Engineer: A methionine sits midway along a helix of the target, N-acetylmuramic acid 6-phosphate etherase (SIS domain) from Cutibacterium acnes, and a 69-residue minibinder gathers three helices around it.

The target sequence: AVKGLSAGGRLIYAGAGTSGRLGVLDAAECPPTFSTNPTMVVGLIAGGQQAMFQAVEGAEDDADRGAEELNVLQPGPHDVVVGLAASGRTPWVVGVVRAAKRAGAVTASVCCNHRAVISSEVDLPVEIDAGPEVLTGSTRLKAGTVQKLVLNMISTATMVGLGK

The starting binder: ALLAVLRSVKRLVGGHGNPVLREIYAQWERDIAAFDRSGAKSPRELDALRRKMQRRSEEIIRRHQRANQ

Predicted starting complex, target first:
């Protein structure tokens, strides 16, 4: 990520539901925290801005829509696209990372599952082995907390690496 | 398990020559190791780890910003 952003690229998070909201929040926190350009870290959420405030039924199942939304940003080889899917199977997110790879961007994933579908689609999979309760339980608390930790690590480390 | 995640984050981020970043990684590694030794597993305990890591990384960043003024 440091290399790409130094060349003018972006760090793009994309997720559905809670994962998407965490990505958007992390992106929103970077400019005030690090005094960065607001376009350096971008958050995409299945269902768009409406999904930030209320669930948009069916949005996460639409892989083609995920690809379309990423392509609006015109991704390129300096961009890093991180798919956020606690289950590792969210079709909208898989669509995003596939489109990012077709565009030549570096792709990564963050999920809470072992041998996840999305892990085979990206260059740099991060699989969080936080135990069965993350896979079966309250996604809002357990998976959200783990994902928030990892996103904070990624964004903080990237900005520090850039000299911010 | 979280140490493996840290290694994955390092690969994703890059920028390996930055001394501030190396210090942050070293602090995070210590915090995670202590968490693993404690046997903590709950979401509440994990959130406490997250907050501690964030606070300590901010301290490291502030220290280096002051040194560069």
């Amino acid at each position: 990520a440091v290399k790409g952003l130094s060349a003018g690229g972006r760090l793009i998070y994309a997720g559905a539901g809670t994962s998407g909201r965490l990505g958007v929040l992390d992106a929103a926190e970077c400019p005030p925290t690090f005094s960065t350009n607001p376009t350096m870290v971008v958050g995409l959420i299945a269902g768009g801005q409406q999904a930030m405030f209320q669930a948009v039924e069916g949005a996460e199942d639409d892989a083609d829509r995920g690809a379309e939304e990423l392509n609006v940003l015109q991704p390129g080889p300096h961009d890093v696209v991180v798919g956020l899917a606690a289950s590792g199977r969210t079709p909208w997110v898989v669509g995003v990372v596939r489109a990012a790879k077709r565009a030549g961007a570096v792709t990564a994933s963050v999920c809470c599952n072992h041998r996840a579908v999305i892990s085979s689609e990206v260059d740099l999979p991060v699989e969080i082995d936080a135990g069965p309760e993350v896979l079966t339980g309250s996604t809002r608390l357990k998976a959200g907390t783990v994902q928030k930790l990892v996103l904070n690590m990624i964004s903080t480390a990237t900005m520090v690496g850039l000299g911010k | 398990a979280l140490l493996a995640v840290l290694r994955s984050v390092k690969r994703l981020v890059g920028g390996h020559g930055n001394p501030v970043l190396r210090e942050i990684y070293a602090q995070w590694e210590r915090d995670i190791a202590a968490f693993d030794r404690s046997g903590a597993k709950s979401p509440r305990e994990l959130d406490a780890l997250r907050r501690k890591m964030q606070r300590r990384s901010e301290e490291i960043i502030r220290r280096h910003q002051r040194a560069n003024q």

How are designs compared?

Analyst: Each is set against the parent, the best design so far. All structures and outcomes here come from computed predictions, not from measured binding. Changes are always in the binder, and that target methionine is Met153.

Engineer: Take Val5Ala+Gln65Arg. Val5, in helix 1, rests on target Ile128 and Val150, while Gln65, in helix 3, grazes target Lys164.

Analyst: It ranks about the same, so the start remains the parent. Ala5 keeps only faint contact, and Arg65 hydrogen-bonds to the target's Lys164 backbone, perhaps offsetting the lost packing.

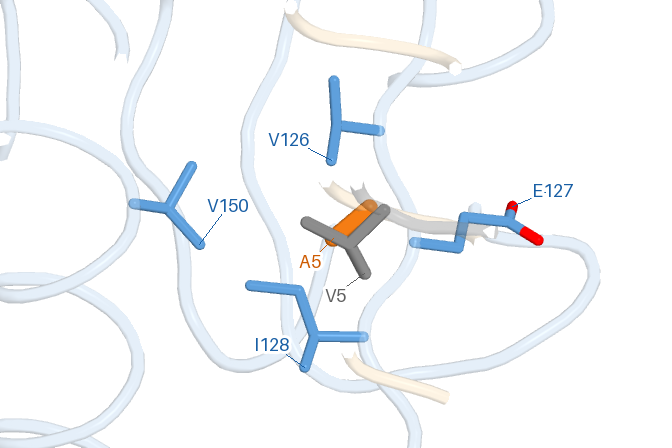
Val5Ala near target Val126, Ile128 and Val150, with the old side chain gray, the new one orange and target residues blue. Each close-up shows one of several predicted models, with close polar atoms joined by dashes; only those that persist from model to model count as bonds in the text.

Engineer: What about Lys41Asp+Pro43Ala+Gln54Asn? Loop residue Lys41 brushes target Glu133. In helix 3, Pro43 lies against target Leu141 and Lys142, and Gln54 just reaches target Asn152.

Analyst: No real difference is predicted. Ala43 keeps both partners, Asp41 makes a backbone hydrogen bond with target Lys142, and Asn54 bonds to target Asn152, which apparently adds little here.

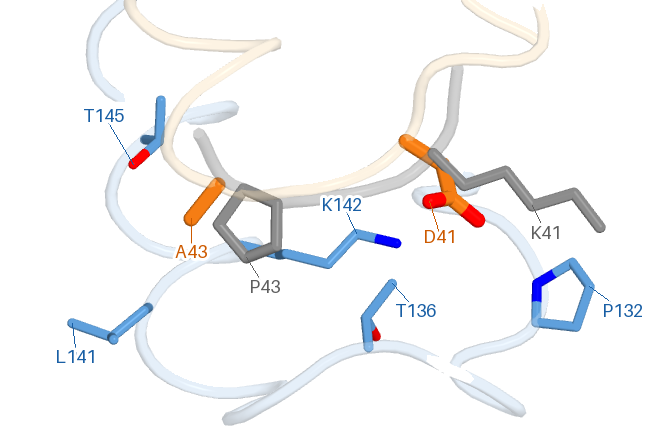
Pro43Ala and Lys41Asp beside target Leu141, Lys142 and Thr145.

Engineer: And Pro43Ala+Leu46Ile? Leu46, a turn beyond the proline, sits on target Val146.

Analyst: It ties with the parent. Ile46 covers target Thr145 as well as Val146, and seems a near-equivalent hydrophobic filler.

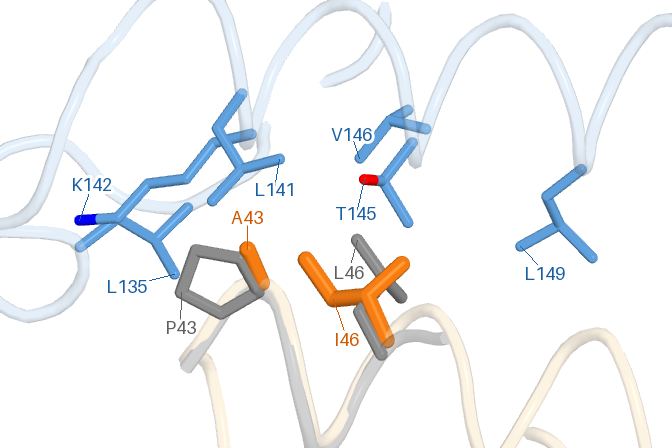
Pro43Ala+Leu46Ile along target Leu141, Lys142, Thr145 and Val146.

Engineer: How does Ser8Thr+Lys41Asp+Gln65Arg fare? Ser8, in helix 1, meets target Val126; the other two skim target Glu133 and Lys164.

Analyst: It ranks better and becomes the parent. Thr8, with its extra methyl, spans target Leu124 and Val126, Asp41 forms a salt bridge with target Lys142, and Arg65 has no lasting contact. Added packing and charge pairing may both contribute, but neither is isolated.

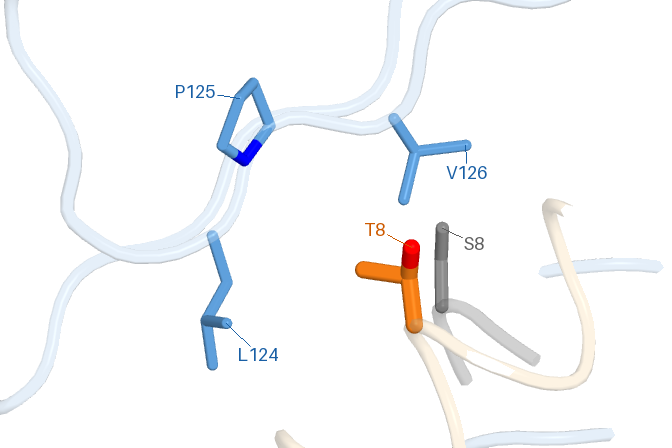
Ser8Thr against target Leu124, Pro125 and Val126.

Engineer: Consider Pro43Ala+Leu46Ile+Gln54Asn. Pro43 now touches target Ser138, Leu141 and Lys142, Leu46 touches target Lys142, Thr145 and Val146, and Gln54 has no regular partner.

Analyst: The ranking hardly moves. Asn54 bonds to target Asn152 while binder Asp41 loses its salt bridge, possibly an even trade.

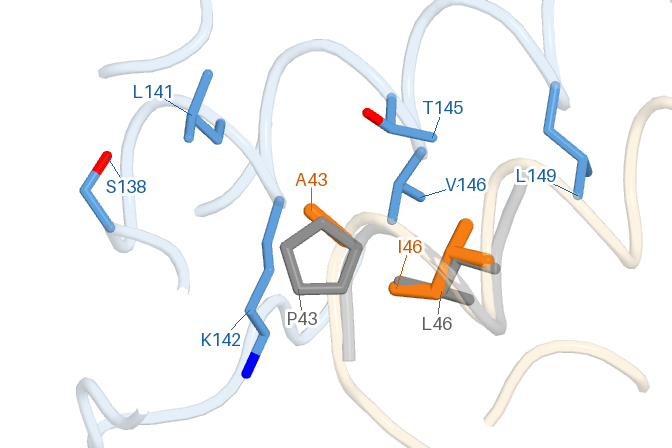
Pro43Ala and Leu46Ile near target Ser138, Lys142 and Val146.

Engineer: What of Asn18Met+Pro43Ala? Alongside the same proline change, this replaces a loop asparagine that grazes target Val160 and Gly161.

Analyst: It comes out level. Met18 leans on target Gly161, and binder Asp41 again loses its bridge, suggesting that this pairing is not essential.

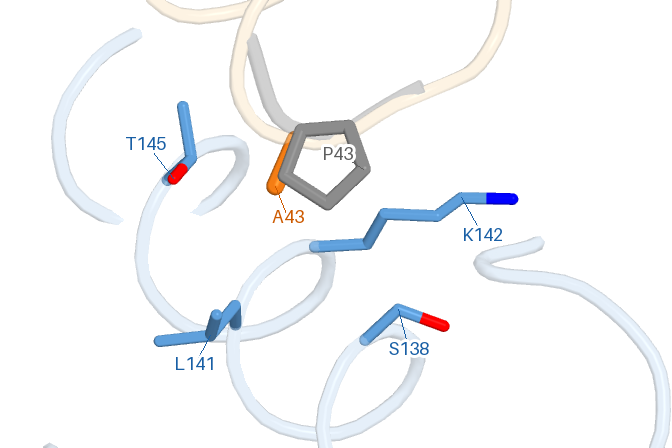
Pro43Ala beside target Ser138, Leu141 and Lys142.

Engineer: Next is Val5Ala+Val20Ala+Pro43Ala+Leu46Ile. Val5 contacts target Val126 and Val150, Val20 in helix 2 contacts target Val160, and Pro43 and Leu46 share target Lys142.

Analyst: This is expected to help slightly, and all four carry forward. Ala5 settles on target Ile128, Ala20 nearly lets go of target Val160, and Ile46 keeps leucine's partners. Binder Val13 and Asp47 gain target Thr158 and Thr145, respectively. Smaller side chains may let the helices seat a little differently.

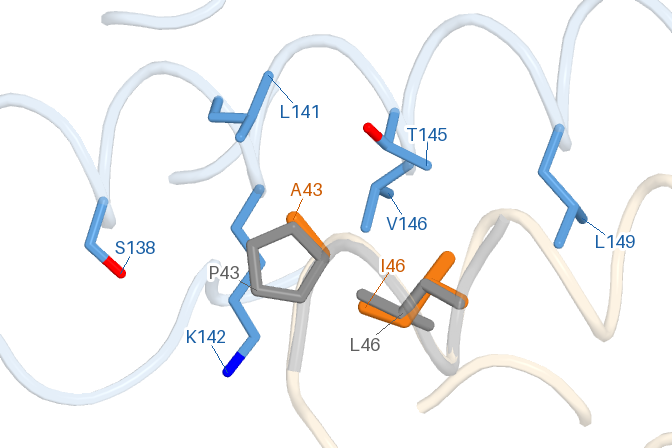
Leu46Ile and Pro43Ala facing target Leu141, Lys142, Thr145 and Val146.

Engineer: And Arg22Asn+Gln54Val? Neither Arg22, in helix 2, nor Gln54 holds a consistent target contact.

Analyst: It ranks alongside the parent. Asn22 stays clear and Val54 only brushes target Asn152, so both probably contribute little.

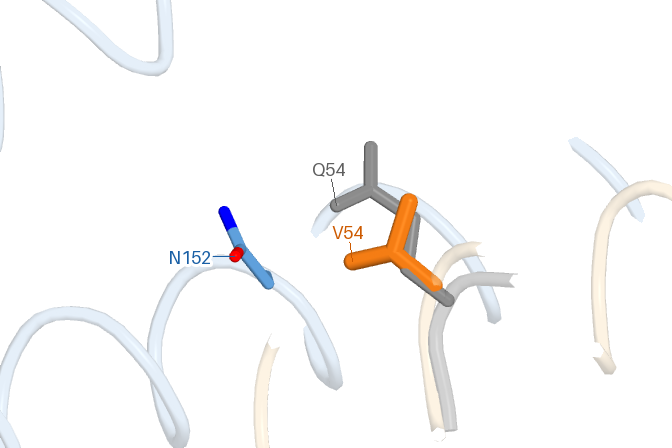
Gln54Val near target Asn152.

Engineer: How about Arg11Glu+Trp28Phe? Arg11 lies on target Leu124, and Trp28, in helix 2, covers target Met153, Thr156 and Ala157.

Analyst: The pair is predicted to weaken binding slightly. Glu11 retains its partner, but Phe28 no longer reaches target Ala157. The smaller ring may cover this patch less well, though the charge reversal could also matter.

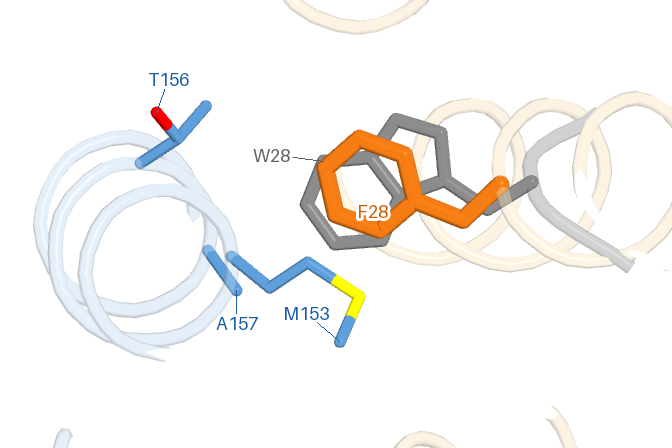
Trp28Phe over target Met153, Thr156 and Ala157.

Engineer: Take Arg30Lys+Ala43Pro+Ile46Leu+Arg62Lys. The arginines lack stable contacts, while Ala43 and Ile46 together cover target Leu141, Lys142, Thr145 and Val146.

Analyst: It is a draw, and the parent stays. The lysines remain off the interface, and Pro43 and Leu46 meet the same partners, so either pair seems to fit.

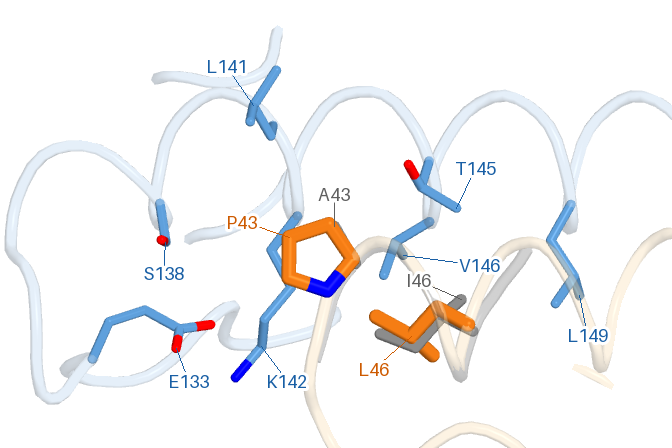
Ile46Leu and Ala43Pro along target Leu141, Lys142, Thr145 and Val146.

Engineer: What happens with Arg11Gln+Gln54Asn+Glu59Ala? Only Arg11 has a steady partner, target Leu124.

Analyst: The rank is essentially unchanged. Gln11 keeps that contact, which suggests it needs no positive charge. Asn54 bonds to target Asn152, and Ala59 stays clear.

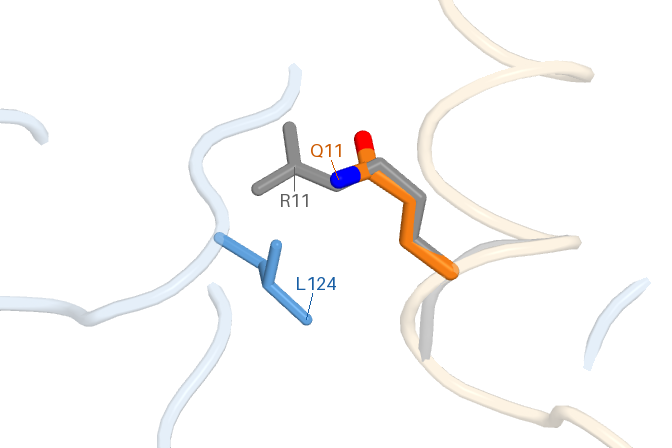
Arg11Gln against target Leu124.

Engineer: Consider Val9Ile+Val13Trp+Ile24Val+Arg65Pro. Val9 sits on target Met153 and Ile154. Val13 touches target Ala157 and Thr158 and pairs backbone to backbone with target Ala1 and Val2. Ile24 meets target Val160, and Arg65 bonds to the target's Lys164 backbone.

Analyst: It ranks far worse. Ile9 keeps its partners. Trp13 reaches more target residues, including Val80 and Ile154, but loses the backbone pairing, and Val24 and Pro65 lose contact. The bulky indole may displace the end of helix 1, and proline may disturb helix 3.

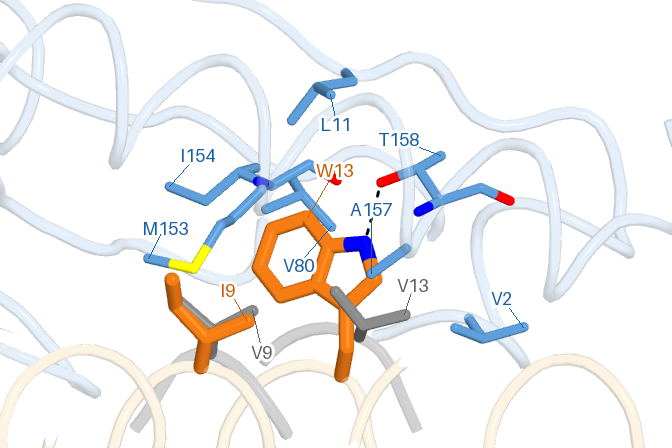
Val13Trp and Val9Ile among target Val2, Val80, Met153, Ile154 and Thr158.

Engineer: And Ala1Ser+Gln54Asn? The binder's Ala1 grazes target Ile128, and Gln54 still lacks a partner.

Analyst: This is expected to be a far stronger binder, and it becomes the parent. Ser1 lightly touches target Glu127 and Ile128, and Asn54 hydrogen-bonds to target Asn152. That bond also appears in designs that tie, so the contacts do not explain so large a gain.

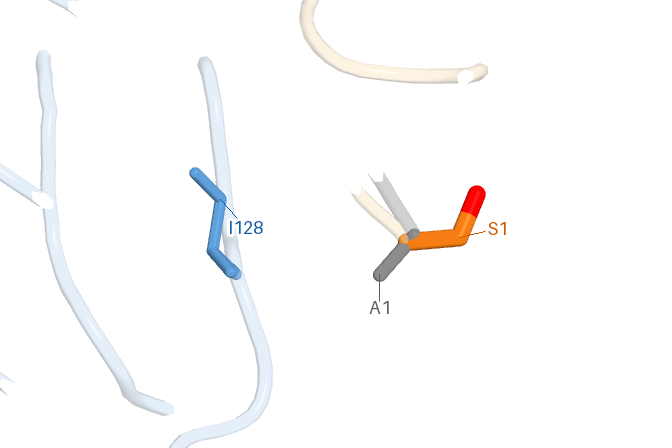
Ala1Ser beside target Ile128.

Engineer: What about Asn18Tyr+Ile24Trp+Asp41Gln+Arg50Tyr? Asn18 bonds to the backbone of target Val160, a residue Ile24 also touches. Asp41 bridges to target Lys142. Arg50, in helix 3, lies along target Lys148 and Leu149 and bonds to target Asn152.

Analyst: Predicted binding is much weaker. Tyr18 and Tyr50 make contact without those hydrogen bonds, and Gln41 keeps only a backbone bond. Trp24 takes over target Thr156 and Ala157 from binder Trp28. Lost polar contacts and competing rings are both plausible causes.

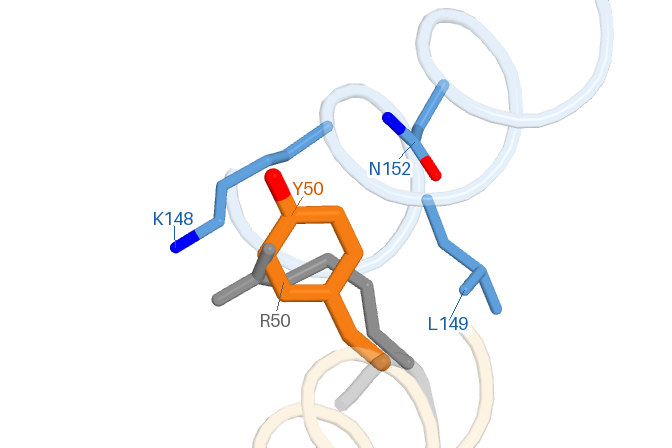
Arg50Tyr against target Lys148, Leu149 and Asn152.

Engineer: Next, Ala20Phe+Asp41Arg. Ala20 skims target Val160, and Asp41 holds target Lys142 by a salt bridge and a backbone bond.

Analyst: It ranks worse. Phe20 gains no real packing, while Arg41 keeps the backbone bond but puts a positive charge beside that lysine. Repulsion is a likely reason, though it is not isolated.

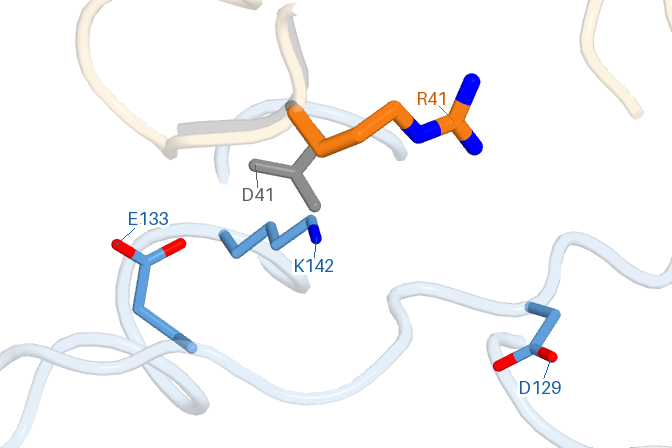
Asp41Arg near target Asp129, Glu133 and Lys142.

Engineer: How does Thr8Phe+Val9Phe+Asn18Leu+Asp41Glu do? Thr8 rests on target Leu124 and Val126, and Val9 on target Met153 and Ile154. Asn18 and Asp41 bond to target Val160 and Lys142.

Analyst: It is expected to hurt greatly. The binder cannot be placed reliably, so there are no new contacts to read. Two adjacent rings may overfill the contact face of helix 1.

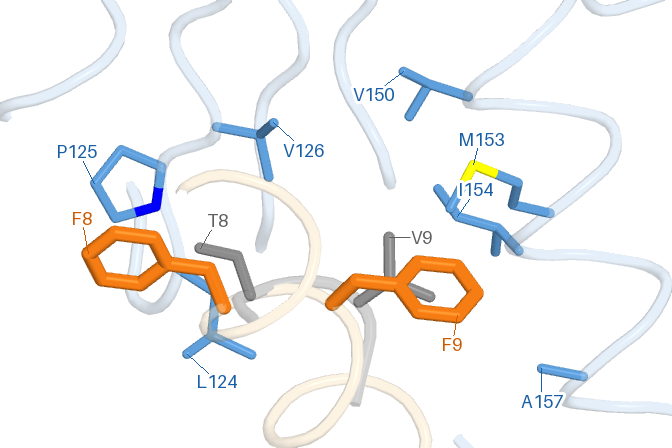
Val9Phe and Thr8Phe with target Leu124, Val126, Met153 and Ile154.

Engineer: Take Leu12Tyr+Arg50Asp+Ser57Asn. Leu12 nestles among target Val80, Ala108, Leu124 and Ile154. Arg50 bonds to target Asn152 beside the like-charged target Lys148, and Ser57 brushes target Thr156.

Analyst: This falls far below the parent. Tyr12 loses target Val80, Asp50 trades its hydrogen bond for a salt bridge with target Lys148, and Asn57 stays marginal. The hydrophobic pocket may suit tyrosine's size and hydroxyl poorly, and the new charge pair does not rescue the design.

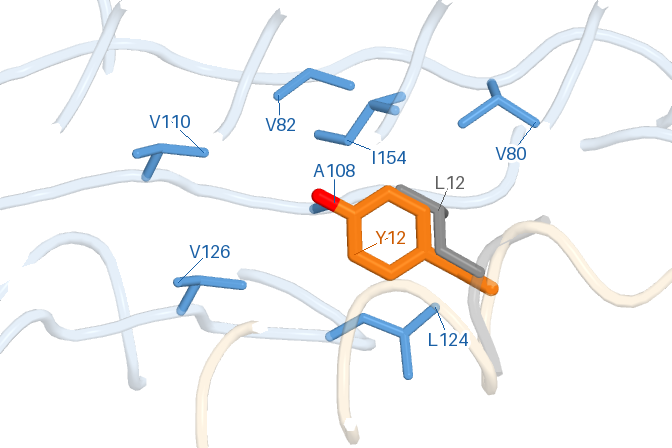
Leu12Tyr among target Val80, Ala108, Leu124 and Ile154.

Engineer: And Leu6Val+Thr8Met+Ile61Gln? Leu6 grazes target Met153, Thr8 spans target Leu124 and Val126, and Ile61, in helix 3, meets target Val160.

Analyst: It matches the parent. Val6 rests on target Met153, and Met8 and Gln61 keep the existing partners, so these positions appear to allow some variety.

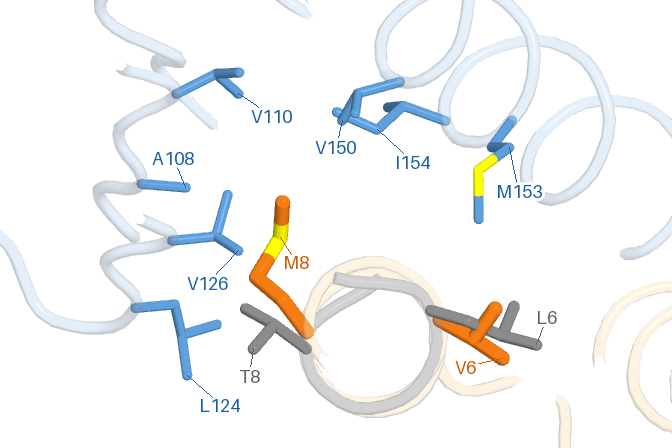
Thr8Met and Leu6Val near target Leu124, Val126 and Met153.

Engineer: What of Ile61Val+Arg65Gln? Ile61 lies on target Val160, and Arg65 now only brushes target Lys164.

Analyst: Neither gain nor loss is predicted. Val61 and Gln65 preserve those contacts, so the shorter side chains probably suffice.

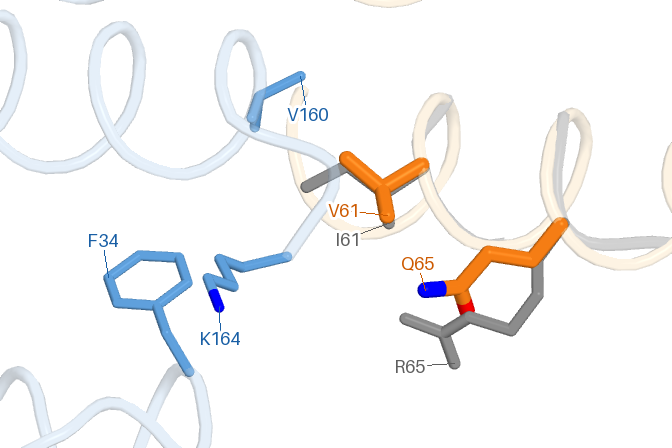
Ile61Val+Arg65Gln beside target Val160 and Lys164.

Engineer: Which design is best overall?

Analyst: The one carrying Ala1Ser+Val5Ala+Ser8Thr+Val20Ala+Lys41Asp+Pro43Ala+Leu46Ile+Gln54Asn+Gln65Arg. It ranks far better than the start, with a confidently predicted interface.

Its sequence: SLLAALRTVKRLVGGHGNPALREIYAQWERDIAAFDRSGADSAREIDALRRKMNRRSEEIIRRHRRANQ

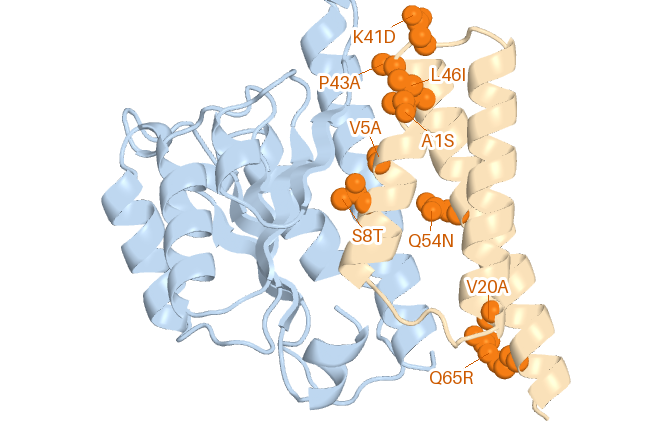
The whole complex, target pale blue and binder pale orange, with side chains that differ from the start as orange spheres.

Engineer: So what does this target want from a binder?

Analyst: The predictions favor modestly sized aliphatic residues on helix 1: Val9 on target Met153 and Ile154, Leu12 in the pocket by target Val80, and Val13 with its backbone paired to the target's first residues. Binder Trp28 and Met53 also cover target Met153, and Ile24 meets target Val160.

Around that core, they favor binder Asn18 bonding to the target's Val160 backbone, Asp41 beside target Lys142, and Arg50 and Asn54 bonding to target Asn152. Ser1 and Thr8 belong to improved designs, though neither earns credit alone. Binder position 43 accepts alanine or proline, and 46 leucine or isoleucine.

They disfavor designs that bring aromatic bulk to binder positions 8, 9, 12, 13 or 24, replace Arg50, or put arginine at 41. Each warning rests on combined changes, but together they suggest that preserving fit and backbone hydrogen bonds matters more than adding contacts.